The target was a nuclear transport factor 2 family protein from Mycobacterium sp. URHB0044: MGTTGWTEMSIDQTVTDYFSAVENGDFDALDRIYDANVRIWHNFSGATQPRDVNIDTLRQVSEEGSLNYAVLERRIVGDRVIQRHNVHFTSRAGATVTMPAAIFITVDNGRITEIDEYVDGAQASNVLTRLR

The starting binder was a nanobody: QVQLVESGGGLVQAGGSLRLSCAASGRTFSKKNFGWFRQAPGKERDIVAAISRILGITYYADSVKGRFTISRDNAKNTVYLQMNSLKPEDTAVYYCNAYLDLGGLIYPLGSWGQGTQVTVSS

Backbone model:
Amino acid sequence: MGTTGWTEMSIDQTVTDYFSAVENGDFDALDRIYDANVRIWHNFSGATQPRDVNIDTLRQVSEEGSLNYAVLERRIVGDRVIQRHNVHFTSRAGATVTMPAAIFITVDNGRITEIDEYVDGAQASNVLTRLR
Amino acid sequence: QVQLVESGGGLVQAGGSLRLSCAASGRTFSKKNFGWFRQAPGKERDIVAAISRILGITYYADSVKGRFTISRDNAKNTVYLQMNSLKPEDTAVYYCNAYLDLGGLIYPLGSWGQGTQVTVSS
């Protein structure tokens, strides 16, 4: 196994651990996985989300329901993961919203340094509203 | 589920101001994000402004930036929308709701109330 193979396995594991932390509500793990200066952007937010705000946002989601990521495709290109998935949010009342998404995640030394996420809200437009 | 009661609407001339209030029930008010939404006849309900629970970070629709200010008072379990420089196109029923941020998309947590009517005459 070459150096590239070990690096790709580390990047893949870091991103897998990230989604597991989010799904399990393990925000201590998430805090360790994020680089101190992580840059997080979503296509509907209009601005880069501060690190602490992102973690708190995910904590709020966990308090009100659960997230599940159904991975459709993952590619590793250099230091970046490119992934298509369906995001499933299930509320405490049991209602489920599904949002197809594509996400670009940059990993450096086992830490996430950048996240760019494109979310499609069209399937749940009767429930979801855009910030813009 | 959070129960919310909107008030403060009315009839006002263009250029005028109104302050909307949203009284929330429940002991978890300080743990929620809140937003103001509006719906004109025959149109979909759109977000106007939002305020996060952490740091009070605010978001505004482009059509209201610089004119509207959202704020919250956790001691009174109340969210406000200060609306200045009102225009006829601001005419709508205004609603408040708690929300989750799902990747920049807003998921409403409560049932929609009756809202409060704002009418801006030219």
């Amino acid at each position: 196994m070459g150096t590239t193979g070990w690096t790709e396995m580390s990047i893949d594991q870091t991103v897998t651990d990230y989604f597991s932390a989010v799904e399990n509500g393990d925000f201590d793990a998430l805090d360790r996985i994020y680089d101190a200066n992580v840059r997080i952007w979503h296509n509907f937010s209009g601005a880069t989300q501060p690190r602490d705000v992102n973690i708190d946002t995910l904590r709020q989601v966990s308090e009100e329901g659960s997230l599940n990521y159904a991975v459709l495709e993952r590619r590793i290109v250099g230091d970046r993961v490119i992934q298509r998935h369906n995001v499933h949010f299930t509320s405490r009342a049991g209602a489920t919203v599904t949002m197809p998404a594509a996400i670009f995640i940059t990993v450096d030394n086992g830490r996430i340094t950048e996240i760019d996420e494109y979310v499609d809200g069209a399937q749940a437009s009767n429930v979801l509203t855009r910030l813009r | 589920q959070v129960q919310l009661v909107e008030s403060g609407g009315g009839l006002v001339q263009a250029g005028g101001s109104l302050r909307l209030s949203c009284a929330a029930s429940g002991r978890t008010f300080s743990k929620k994000n809140f937003g103001w939404f509006r719906q004109a006849p025959g149109k979909e309900r759109d977000i106007v402004a939002a305020i996060s629970r952490i740091l009070g970070i605010t978001y505004y629709a482009d059509s209201v930036k610089g004119r509207f200010t959202i704020s919250r008072d956790n001691a009174k379990n109340t969210v406000y929308l200060q609306m200045n420089s009102l225009k006829p196109e601001d005419t709508a029923v205004y609603y408040c709701n708690a929300y989750l941020d799902l990747g920049g998309l807003i998921y409403p947590l409560g049932s929609w109330g009756q809202g409060t009517q704002v009418t801006v005459s030219s």

Residues are numbered sequentially along each chain, not by an antibody scheme. All structures and binding outcomes here were computed, and none was measured.

The site included a helix with an acidic edge, a largely hydrophobic set of strands, and the target's C-terminal tail. At the helix, the binder's R53 in CDR2 formed salt bridges with the target's D56 and E63, while its K32 and N33 in CDR1 engaged the target's E64 and Q60. In CDR3, the binder's L100, L102 and Y107 gathered around the target's F89, and its I106 made a backbone hydrogen bond with the target's T129 in the tail. Each trial was built on and compared with the reference, the best design up to that point.

In the first trial the binder was modified through G104H, in CDR3, and its predicted affinity fell. The glycine had only grazed the target's F44, S45, R130 and L131. Histidine rested against F44, but the binder's I47 and L105 lost their contacts with the target's L131 and R130, respectively. The added side chain may have disturbed the fit of the tail.

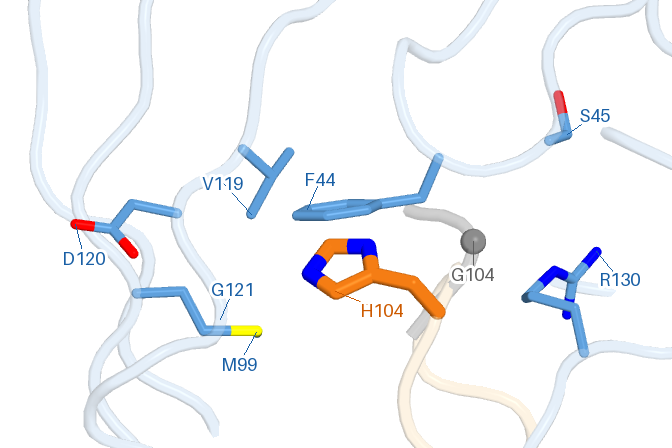
G104H beside the target's F44, S45 and R130, with the old side chain in gray, the new one in orange and target residues in blue. Only one of the repeated predictions is pictured each time, with dashes for its possible hydrogen bonds; the discussion ignores those that don't recur across predictions.

With G104K, the modelled association seemed to deteriorate sharply. No reliable pose emerged, so there were no new contacts to compare with the glycine's light ones. A long, charged side chain may have been hard to accommodate here, though the cause remained uncertain.

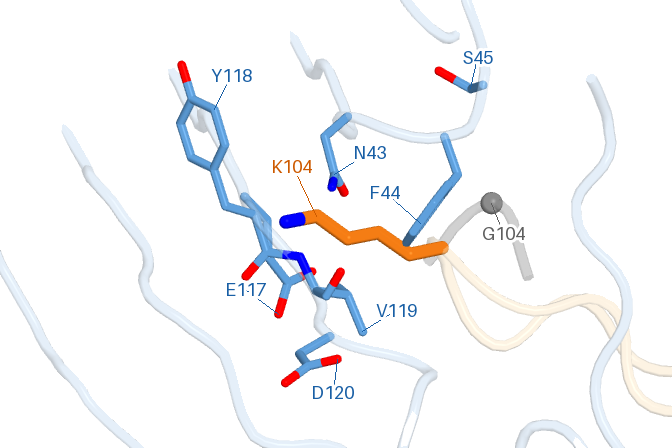
G104K laid onto the earlier design's pose, near the target's F44, S45 and E117.

The G104Y variant was expected to bind less tightly than the reference. Tyrosine reached the target's F44 and V119, but the binder's L105 came away from the target's F44 and L128, and its L102 from V61. New contacts with the tail did not make up the difference. Since every replacement fared worse, position 104 probably needed glycine's small size or backbone freedom.

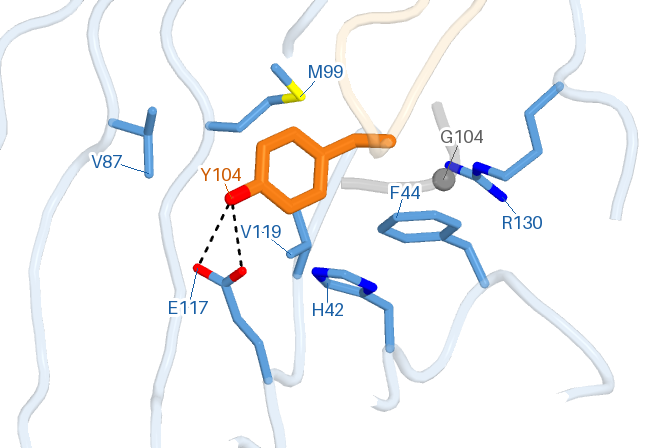
G104Y with the target's H42, F44 and V119.

When the binder was altered through L105I, its predicted affinity held steady. Leucine had lain against the target's F44, L128 and R130, whereas isoleucine kept F44 and turned to M99, V119 and V127. The binder's framework gained some contacts with the tail and lost others, and its I106 gave up the backbone hydrogen bond. This looked like an even trade, and leucine stayed.

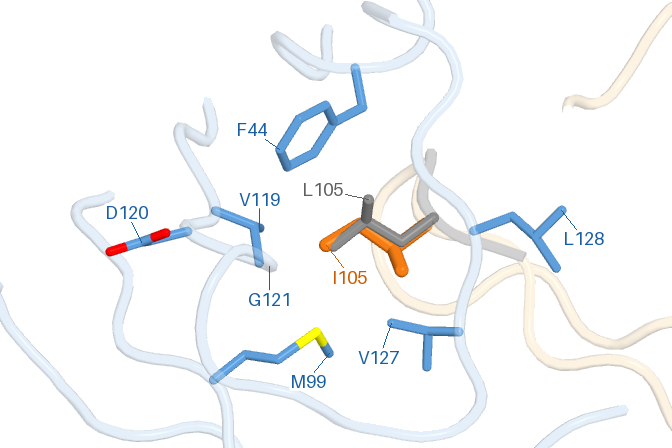
L105I among the target's F44, M99, V119 and V127.

With R53P, in CDR2, the computed association weakened greatly. Arginine had paired with the target's D56 and E63 and leaned on Q60, while proline made no lasting contact. The binder moved to a different pose, and its K32 and N33 lost their bonds to the helix. The charge pairs had probably anchored it, although proline could also have distorted the loop.

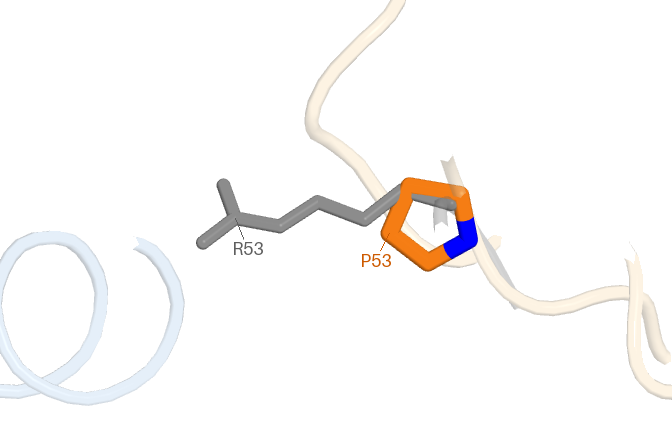
R53P with the old binder laid onto the new pose, and no target residue near enough to draw.

The G103F variant was predicted to bind more tightly than the reference. This CDR3 glycine had only brushed the target's H42, F44 and V119. Phenylalanine settled among H42, L67, V87, M99 and V119, while the binder's L102 lost its contact with M99. The ring apparently filled a mostly hydrophobic pocket, burying surface that glycine could not reach. G103F was carried into the new reference.

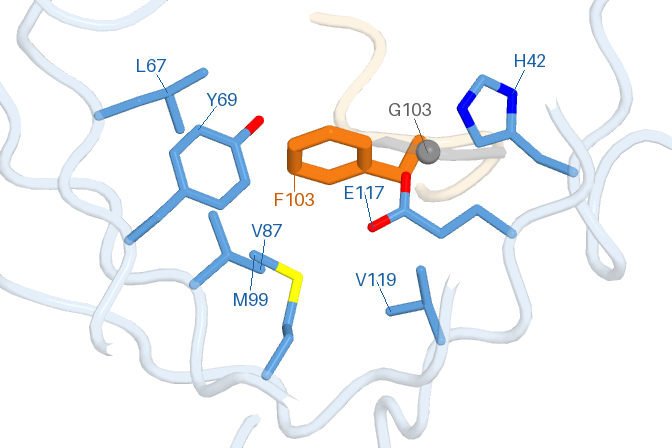
G103F among the target's H42, L67, V87, M99 and V119.

The next change was D101T, also in CDR3, and predicted affinity fell steeply. Aspartate had sat against the target's T57, but threonine only skimmed T57, V61 and L131. The binder's I54 also left the target's V53 and D56, and its I47 left L131, although its L102 and F103 gained contacts. Aspartate may have helped hold the loops in place, but its modest contact did not explain so large a drop.

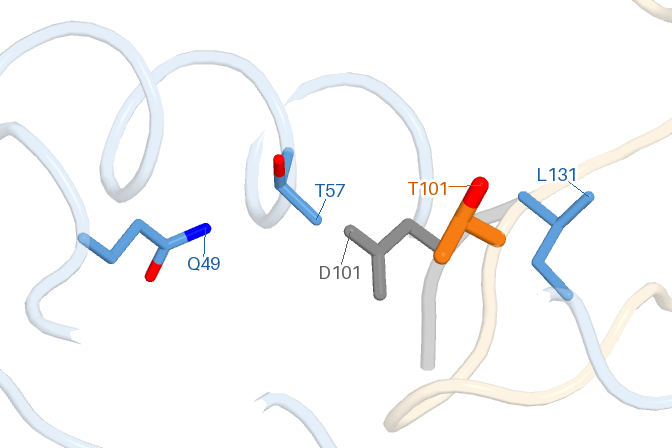
D101T near the target's Q49, T57 and L131.

With Y107H, the modelled association seemed to deteriorate. In the reference, this CDR3 tyrosine spanned the target's F89, V127 and L128, and histidine kept only L128. A new backbone hydrogen bond from the binder's G104 to the target's L131 did not compensate. The smaller, more polar ring was probably a poorer bridge between the hydrophobic strands and the tail.

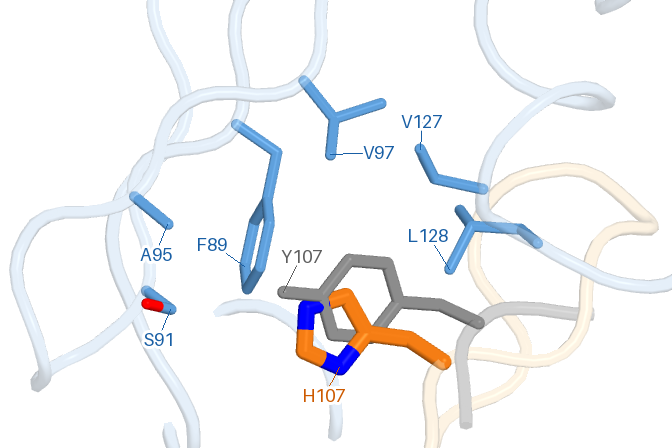
Y107H with the target's F89, V97, V127 and L128.

The F103Y variant was expected to bind about as well as the reference. Tyrosine kept all of phenylalanine's pocket contacts, reached the target's E117 and made a hydrogen bond to its Y69. A hydroxyl must shed water to enter a pocket, and that cost may have cancelled the value of the bond. Phenylalanine was retained.

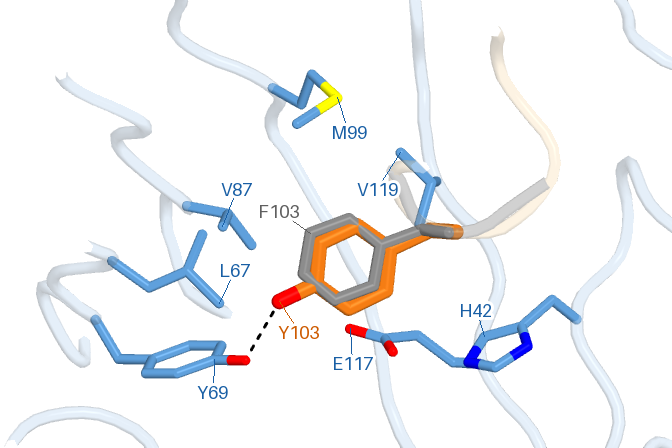
F103Y with the target's H42, Y69, M99 and E117.

Through L100Y the binder took on another aromatic ring in CDR3, and its predicted affinity dropped a long way. Leucine had fitted among the target's Q60, V61, E64 and F89, but tyrosine touched only E64 and F89. The salt bridge from the binder's K32 to the target's E64 disappeared as well. The ring was probably too bulky for this junction of helix and strand.

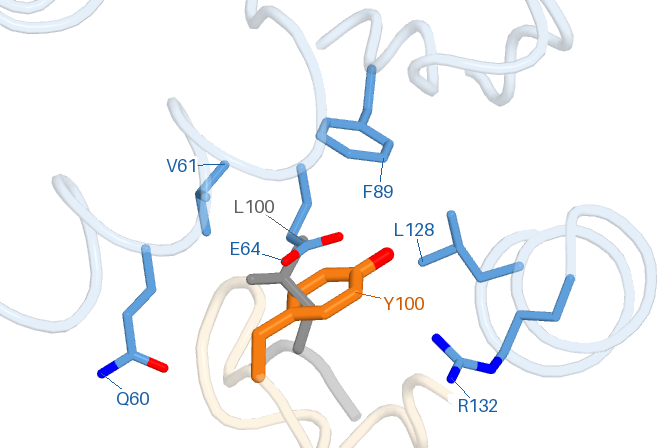
L100Y beside the target's Q60, V61, E64 and F89.

With S52R, in CDR2, the computed association seemed to improve. Serine had made no stable contact with the target. Arginine was long enough to lie along the target's V53 and hydrogen-bond to its T57, and the existing contacts survived. No new salt bridge appeared, so reach and hydrogen bonding were the likelier reasons for the gain. S52R joined G103F in the reference.

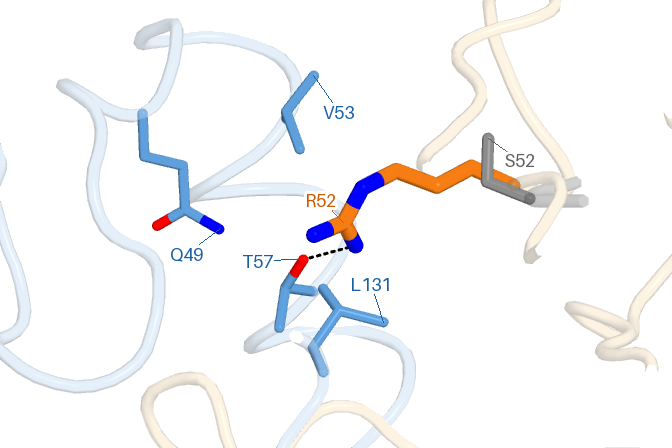
S52R with the target's Q49, V53 and T57.

The I54F variant was predicted to bind more tightly than that reference. Isoleucine, also in CDR2, had touched the target's V53 and D56, and phenylalanine kept both while extending to the target's D52. Its broad, flat ring probably covered more of the helix surface. I54F was carried forward too.

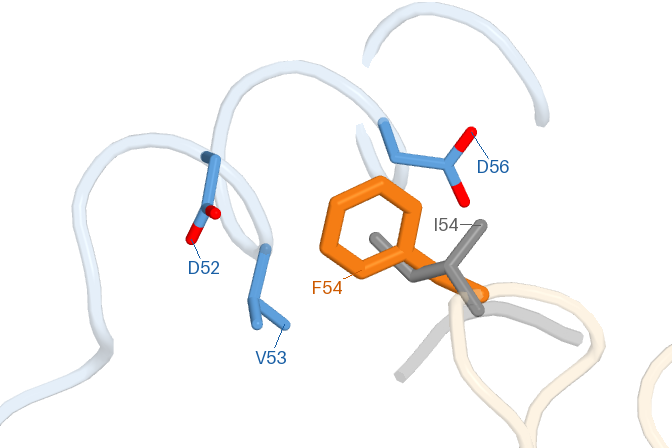
I54F against the target's D52, V53 and D56.

The binder was then modified through L105Y, and its predicted affinity stayed level. Tyrosine kept leucine's contacts with the target's F44 and L128, gave up R130, and hydrogen-bonded to the backbone of V119 and G121. As at position 103, the new bonds may only have repaid the cost of taking a hydroxyl out of water. The reference did not change.

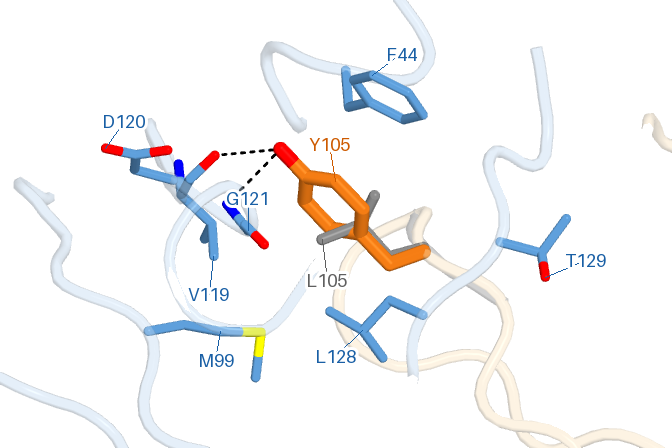
L105Y with the target's F44, V119, G121 and L128.

With L105I, now tried on the updated reference, the modelled association seemed to hold. Isoleucine retained the target's F44 and L128 and lost R130, without the wider rearrangement seen earlier. Position 105 appeared to accept several sizeable hydrophobic shapes, all of which touched F44. Leucine again remained.

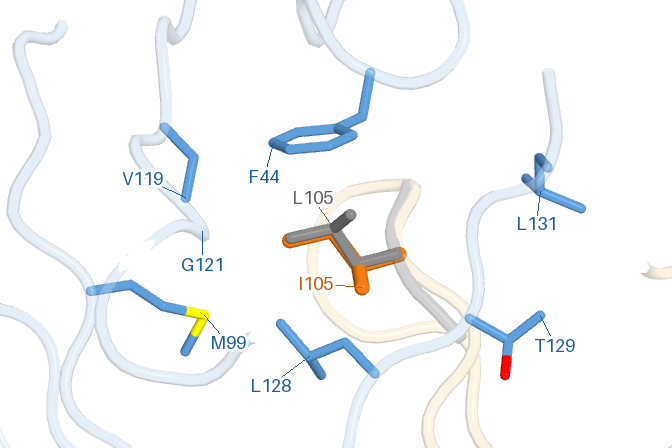
L105I near the target's F44, V119 and L128.

The F54Y variant was expected to match the reference in binding. Tyrosine covered the target's D52, V53 and D56 as phenylalanine had, and added a hydrogen bond to D52. Water competes well for an exposed carboxylate, which may explain why the bond brought no clear gain. Phenylalanine was kept.

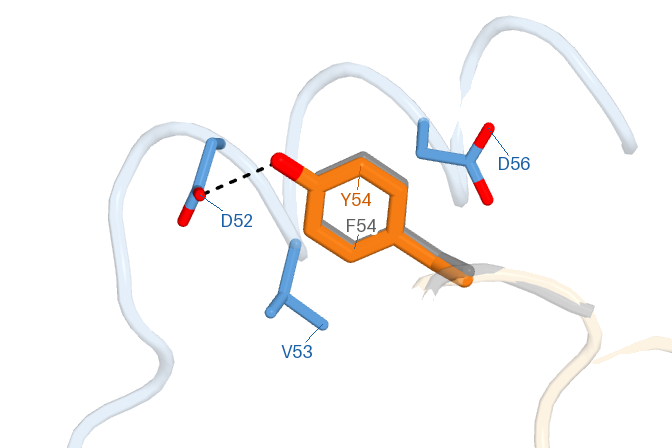
F54Y against the target's D52, V53 and D56.

The change Y99F removed a hydroxyl from CDR3, and predicted affinity fell sharply. Tyrosine had only grazed the target's Q60, and phenylalanine had no persistent contact. Yet the pose shifted, and the binder's K32, N33 and I47 lost their partners, the target's E64, Q60 and L131. The hydroxyl may have supported the binder's own loop structure, but the interface contacts did not reveal its role.

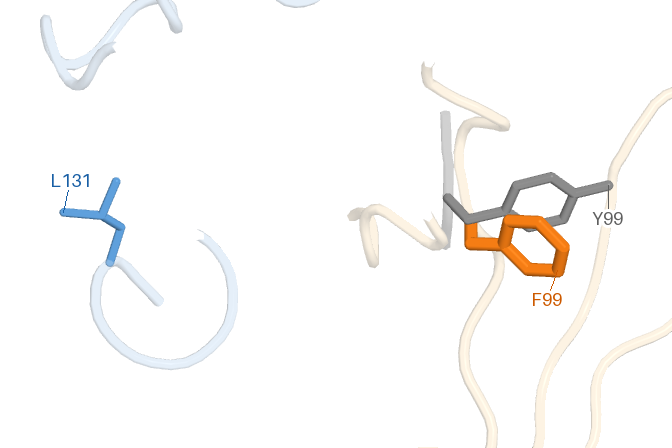
Y99F with the target's L131.

The best design overall combined S52R, I54F and G103F. It was predicted to bind far more tightly than the starting binder, with a confidently modelled interface: QVQLVESGGGLVQAGGSLRLSCAASGRTFSKKNFGWFRQAPGKERDIVAAIRRFLGITYYADSVKGRFTISRDNAKNTVYLQMNSLKPEDTAVYYCNAYLDLFGLIYPLGSWGQGTQVTVSS

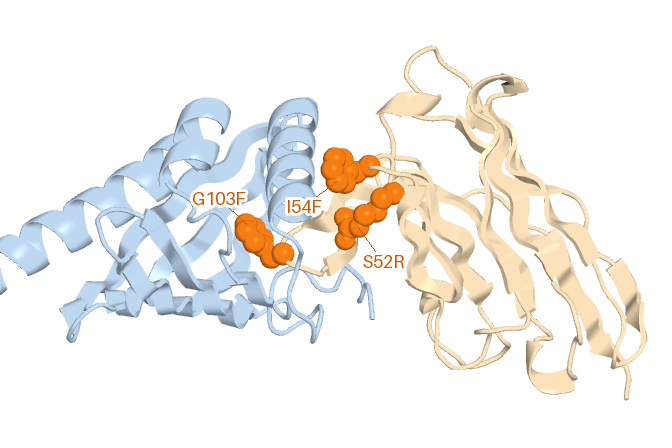
The final complex, with the target in pale blue, the binder in pale orange and the side chains that differ from the start as orange spheres.

The predictions favored a binder that combined polar anchors on the target's helix with hydrophobic packing on its strands and tail. In CDR2, that meant arginine at 53 for the target's D56 and E63, arginine at 52 to reach its V53 and T57, and an aromatic ring at 54. In CDR3, it meant phenylalanine or tyrosine in the pocket at 103, leucine at 100 between helix and strand, and tyrosine at 107 between strand and tail. Leucine, isoleucine and tyrosine served about equally at 105. The binder's K32, N33, L102 and I106 also contributed contacts, though they were never varied.

The predictions argued against replacing glycine at 104, and against proline at 53, tyrosine at 100 and histidine at 107. They also favored keeping the binder's Y99 and D101, which mattered more than their light contacts suggested. Extra hydrogen bonds from tyrosines at 54, 103 and 105 brought no clear benefit. The predicted gains came from reaching unused target surface while leaving the existing anchors in place.